User: What is the target, and where is its site? Here are the sequences.

Target: MNVKIKLFQDYKQYHDTPEYELELPAGTTAGEIVRQLGIKGPELAYLILILKGKRVYEEYVLQDGDELVFAAPIGGG

Starting antibody Fv: VH: EVQLVQSGAEVKKPGSSVKVSCKASGYISIVDTIHWVRQAPGQGLEWIGYIDLDNGYTKYAQKFQGRVTLTSDKSTSTAYMELSSLRSEDTAVYYCARFSFGIFGMDVWGQGTTVTVSS VL: DIQMTQSPSSLSASVGDRVTITCRASEHNYGYVSWYQQKPGKVPKLLIYNTNNLAEGVPSRFSGSGSGTDFTLTISSLQPEDVATYYCQHSYYGLLTFGQGTRLEIK

Reply: It is a bacterial MoaD/ThiS family protein, possibly just one domain of it. The site includes helical P42, L44, A45 and Y46, strand residues L47 and I48, and loop residues G41, R55, Y57, E58, E59 and P73. Numbering runs sequentially along each chain, without an antibody numbering scheme. All structures and binding outcomes here are computed, not measured.

User: Each round is compared with the parent, the best design so far. How would you classify heavy-chain Y50F + light-chain Y93W?

Reply: As affinity-enhancing, by prediction. The starting design has no reliable docked position, but now heavy-chain F50 rests against target Y57. Light-chain W93 contacts target V34, L44 and E58 and hydrogen-bonds to the L47 backbone. Greasier rings plausibly suit these surfaces, though neither replacement can be credited alone. This becomes the parent.

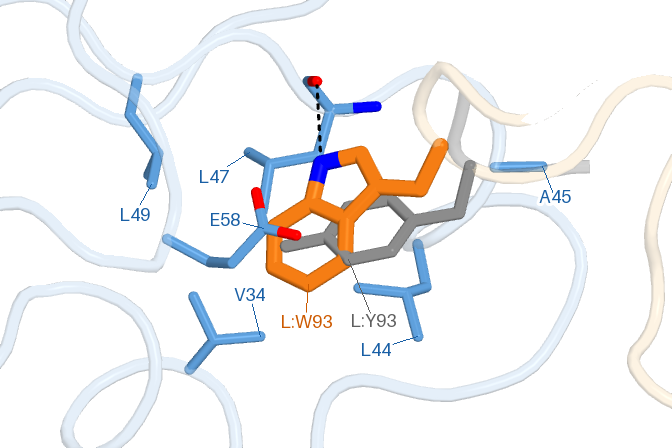
Light-chain Y93W is shown near target V34, L44, L47 and E58, with the old side chain gray, the new one orange and target residues blue. Dashes in these pictures mark polar contacts in a single prediction; a bond that most other predictions lack is treated as absent in the text.

User: Is the binder improved by heavy-chain I30R + Y57R with light-chain N50P?

Reply: It appears not; predicted binding worsens greatly. In the parent, heavy-chain I30 only grazes target G53, while heavy-chain Y57 lies against target Y57 and E59, hydrogen-bonding to the latter. Light-chain N50 hydrogen-bonds to target Y46, which proline's side chain cannot do. The variant cannot be placed reliably, and the parent stays.

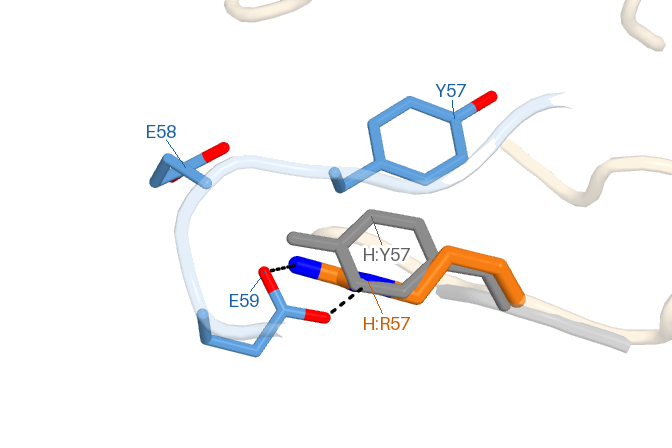
Heavy-chain Y57R is shown with target Y57, E58 and E59.

User: Would heavy-chain V31I + Y57I with light-chain Y30R disrupt binding?

Reply: Yes, modelled binding is severely disrupted. The parent's heavy-chain V31 touches target I48 and makes a backbone hydrogen bond to R55, and light-chain Y30 covers target G41 and P42. Removing two contacting aromatic rings may be the problem, but no dependable model of the complex remains to show it.

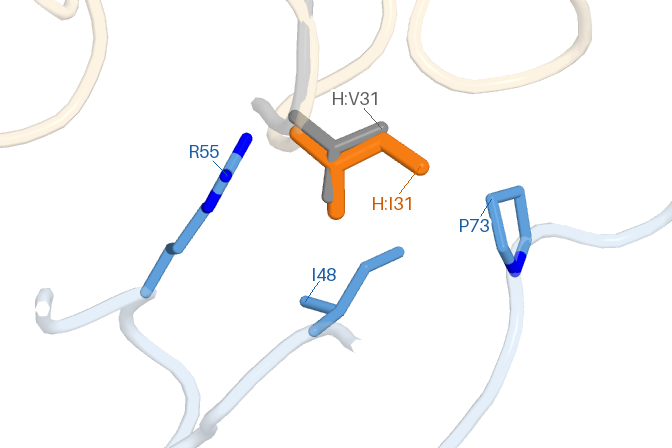
Heavy-chain V31I is shown with target I48, R55 and P73.

User: Does it bind better with light-chain N29T + Y30W + Y32F?

Reply: Yes, far better in the prediction. Light-chain position 29 makes no lasting contact either way. W30 still covers target G41 and P42, and F32 adds target P42 to its contacts with A45 and Y46. Heavy-chain F101 trades target R55 for Y46, heavy-chain F104 reaches target A45, and light-chain Y92 gains a hydrogen bond to the target G41 backbone. Less polar rings probably fit this helix better. All three replacements pass into the new parent.

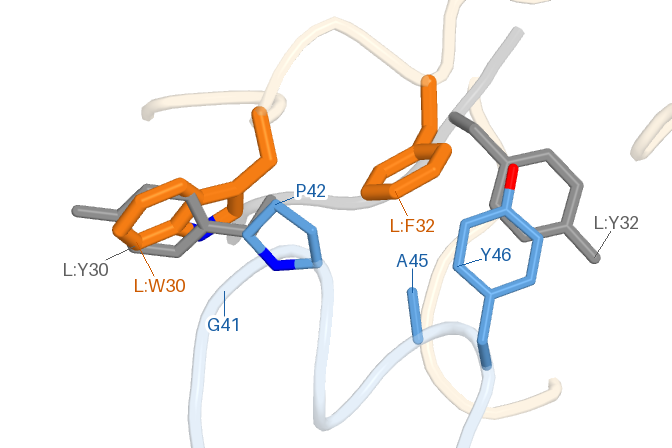
Light-chain Y32F and Y30W are shown with target G41, P42, A45 and Y46.

User: Where does heavy-chain Y57H + F104P with light-chain W93Y fall: enhancing, reducing or neutral?

Reply: Strongly affinity-reducing, as computed. The replacements alter the residues facing target Y57 and E59, A45 and Y46, and L44 and E58, respectively. Proline could also reshape CDR-H3. The docking becomes uncertain, so the blame cannot be divided.

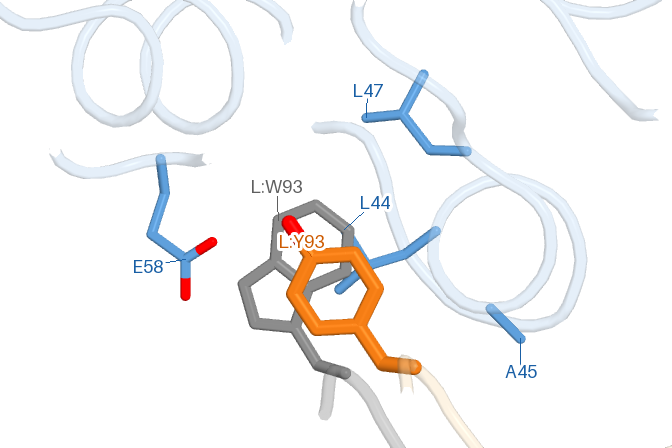
Light-chain W93Y is shown with target L44, A45, L47 and E58.

User: Is heavy-chain F104M + light-chain W93L an improvement?

Reply: It appears not; predicted binding hardly changes, so the parent stays. Heavy-chain M104 still meets target A45 and Y46, and light-chain L93 keeps target L44 but loses E58. Also gone are heavy-chain K59's salt bridge to target E58, heavy-chain F50's contact with target Y57, and light-chain Y92's with target L44. Preserved hydrophobic packing may be enough here.

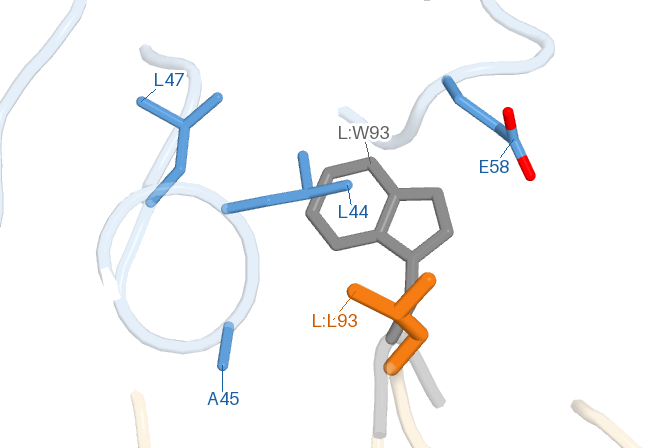
Light-chain W93L is shown with target L44, A45, L47 and E58.

User: Would light-chain Y92F disrupt binding?

Reply: Yes, binding is predicted to weaken. The CDR-L3 ring still sits against target G41, L44 and A45, but its hydrogen bond to the G41 backbone disappears. Since only a hydroxyl is removed, that bond probably matters. Tyrosine stays.

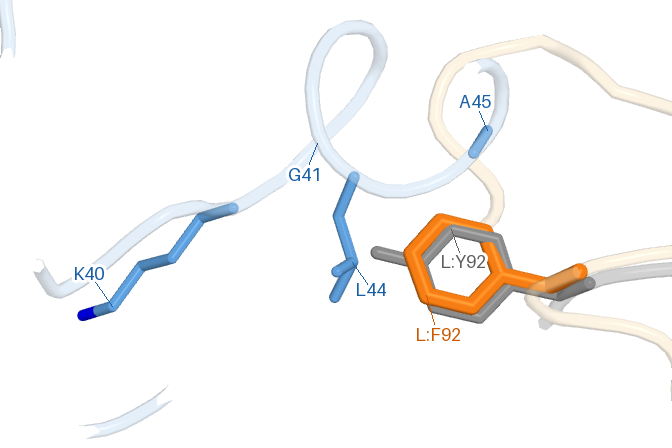
Light-chain Y92F is shown with target K40, G41, L44 and A45.

User: Is binding better with heavy-chain F101E and light-chain W30Y + W93Y?

Reply: No, it is expected to be far worse. Heavy-chain E101 forms a salt bridge with target R55 and keeps P73, but gives up phenylalanine's packing on Y46 and I48. Both new tyrosines retain the tryptophans' partners. However, heavy-chain K59 loses its salt bridge, light-chain N50 its bond to target Y46, and light-chain Y92 its packing on target G41. The new charge pair seems a poor trade.

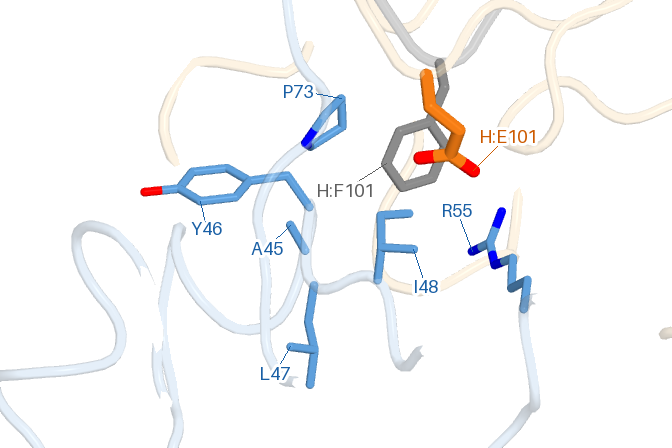
Heavy-chain F101E is shown with target Y46, I48, R55 and P73.

User: How would you classify light-chain L96H?

Reply: As affinity-enhancing in the model, and it gives the new parent. Neither leucine nor histidine touches the target consistently at this CDR-L3 position, so contacts do not explain the gain. An effect on loop shape is only a guess.

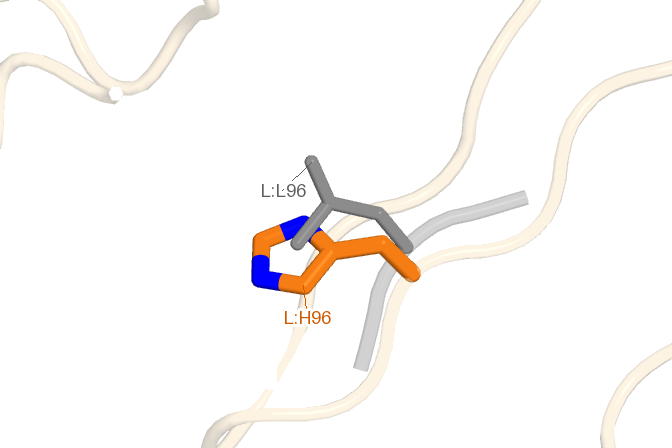
Light-chain L96H is shown, with no target residue close enough to draw.

User: Is the binder improved by heavy-chain T58P + light-chain N52K?

Reply: It appears not; computed binding stays about level. Neither position engages the target before or after. Light-chain W93 gains target V34 but loses a hydrogen bond the parent makes to E58, and heavy-chain Y57 stops packing on target E59. Neither replacement is kept.

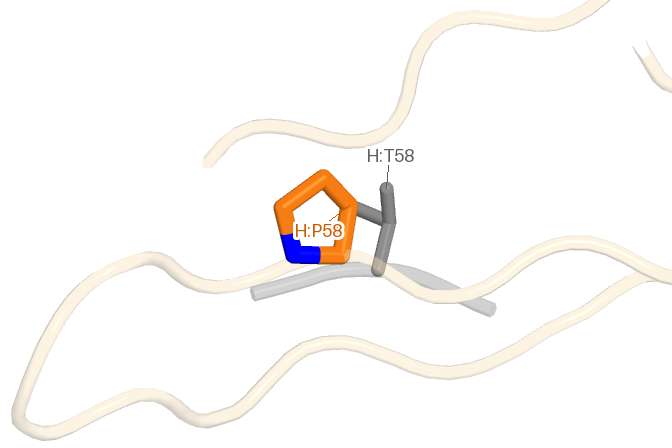
Heavy-chain T58P is shown, with no target residue within drawing range.

User: Would light-chain W30Y + F32Y + W93Y disrupt binding?

Reply: Yes, the predicted loss is large. Light-chain Y30 and Y32 keep the old contacts, and Y32 even adds a hydrogen bond to the target P42 backbone. Light-chain Y93 holds target L44 and E58 but loses L47, and heavy-chain K59's salt bridge goes. These modest shifts hardly explain the drop; perhaps the tyrosines supply too little nonpolar surface.

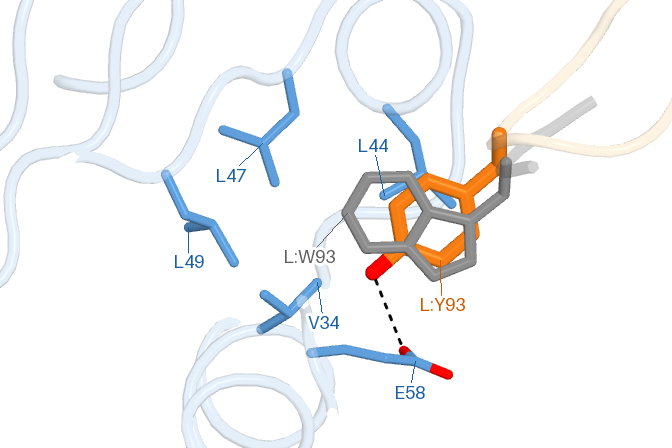
Light-chain W93Y is shown with target L44, L47 and E58.

User: Does light-chain N52K alone bind better?

Reply: No, about the same by prediction. This CDR-L2 position has no persistent target contact with either side chain, so the added charge presumably finds no partner. The parent is unchanged.

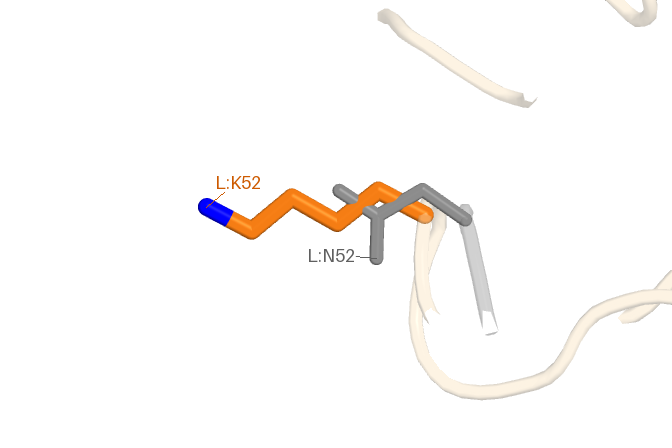
Light-chain N52K is shown, with no target residue near enough to include.

User: Which class fits heavy-chain Y57H + F101E with light-chain W30Y?

Reply: Sharply affinity-reducing, as modelled. Heavy-chain H57 keeps target Y57 but loses E59. Heavy-chain E101 pairs with target R55 and retains I48, while leaving Y46 and P73. Light-chain Y30 keeps its contacts, but light-chain W93 loses its bond to target E58. Even another salt bridge, from heavy-chain D54 to target K54, seems unable to offset the lost aromatic packing.

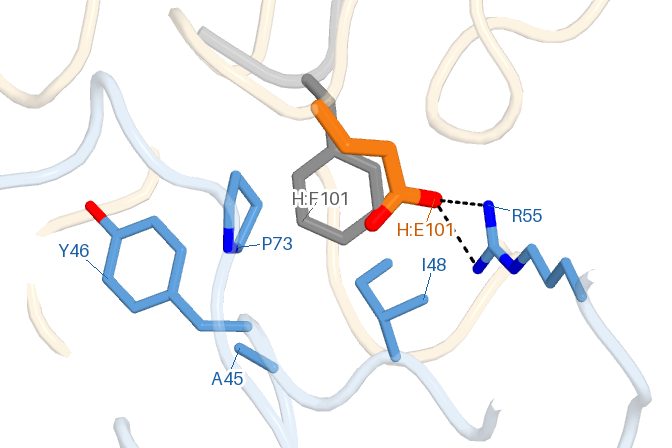
Heavy-chain F101E is shown with target Y46, I48, R55 and P73.

User: Is heavy-chain T58P an improvement on its own?

Reply: It appears not; the prediction barely moves, and the parent stays. This CDR-H2 position remains out of steady contact. Heavy-chain Y57's packing on target E59 and light-chain W93's bond to target E58 again vanish, suggesting both are dispensable.

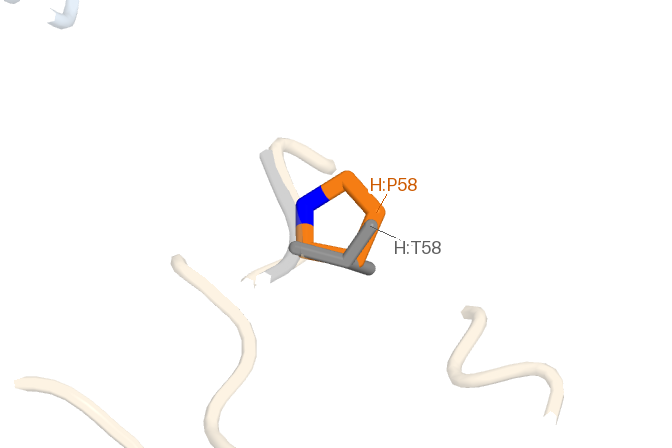
Heavy-chain T58P is shown, with no target residue close enough to appear.

User: Would heavy-chain Y57W + light-chain F32W disrupt binding?

Reply: Yes, heavily, according to the prediction. The parent's rings fit against target Y57 and E59, and against P42, A45 and Y46, respectively. Tryptophan may be too bulky at one or both places, but the variant has no trustworthy placement to inspect.

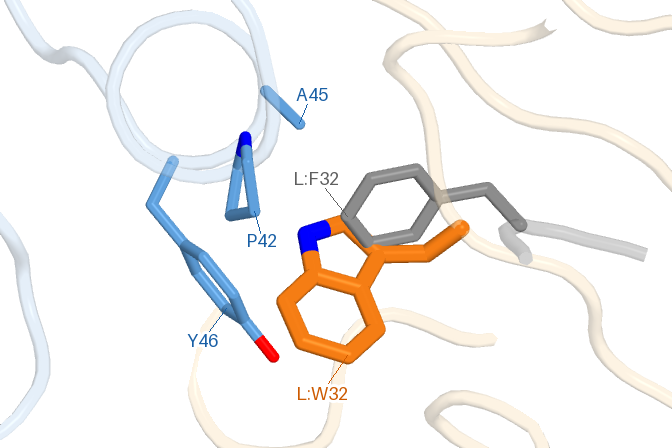
Light-chain F32W is shown with target P42, A45 and Y46.

User: Does it bind better with heavy-chain F50L + Y57F and light-chain F32Y?

Reply: No, predicted binding is far worse, with no reliable docking. Heavy-chain L50 removes a ring that meets target Y57, and heavy-chain F57 lacks the hydroxyl for bonding to target E59. Light-chain Y32 returns a polar group to the patch around target P42, A45 and Y46. Any of these could contribute.

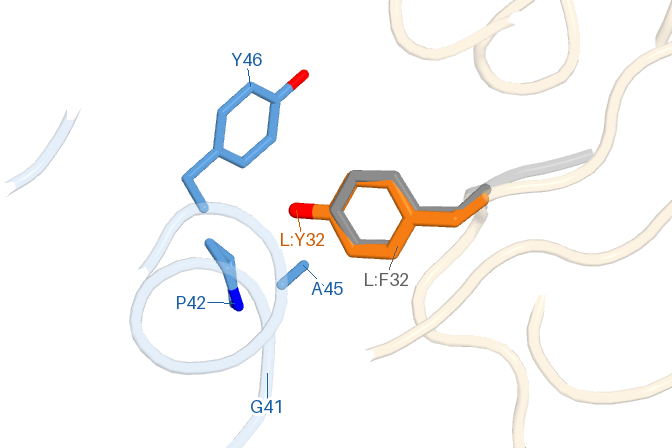
Light-chain F32Y is shown with target G41, P42, A45 and Y46.

User: Which design is best overall?

Reply: The one carrying heavy-chain Y50F and light-chain N29T + Y30W + Y32F + Y93W + L96H. It is predicted to bind far better than the start, with moderate confidence in its interface.

Its sequence: VH: EVQLVQSGAEVKKPGSSVKVSCKASGYISIVDTIHWVRQAPGQGLEWIGFIDLDNGYTKYAQKFQGRVTLTSDKSTSTAYMELSSLRSEDTAVYYCARFSFGIFGMDVWGQGTTVTVSS VL: DIQMTQSPSSLSASVGDRVTITCRASEHTWGFVSWYQQKPGKVPKLLIYNTNNLAEGVPSRFSGSGSGTDFTLTISSLQPEDVATYYCQHSYWGLHTFGQGTRLEIK

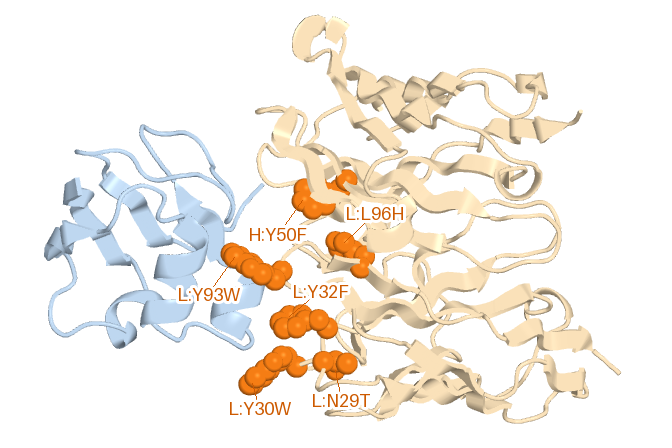
The whole final complex is shown with the target pale blue, the binder pale orange and side chains differing from the start as orange spheres.

User: What does this target want from a binder?

Reply: The predictions favor hydrophobic, mostly aromatic cover from target G41 to I48, supplied by light-chain W30, F32 and W93 and heavy-chain V31, F101 and F104. Methionine at heavy-chain 104 and leucine at light-chain 93 are tolerated together. Light-chain 92 prefers tyrosine, apparently for its bond to the target G41 backbone, and light-chain 96 prefers histidine to leucine for unclear reasons.

Around target Y57, the favored design uses heavy-chain F50, D52 and Y57. Further polar links join heavy-chain N55 to the target R55 backbone, heavy-chain K59 to target E58, and light-chain N50 to target Y46.

The predictions disfavor replacing heavy-chain Y57, putting glutamate at heavy-chain 101, returning light-chain 30, 32 or 93 to tyrosine, or enlarging light-chain 32. Those replacements appear only in combinations, so their individual costs are uncertain. New salt bridges do not appear to make up for lost hydrophobic packing.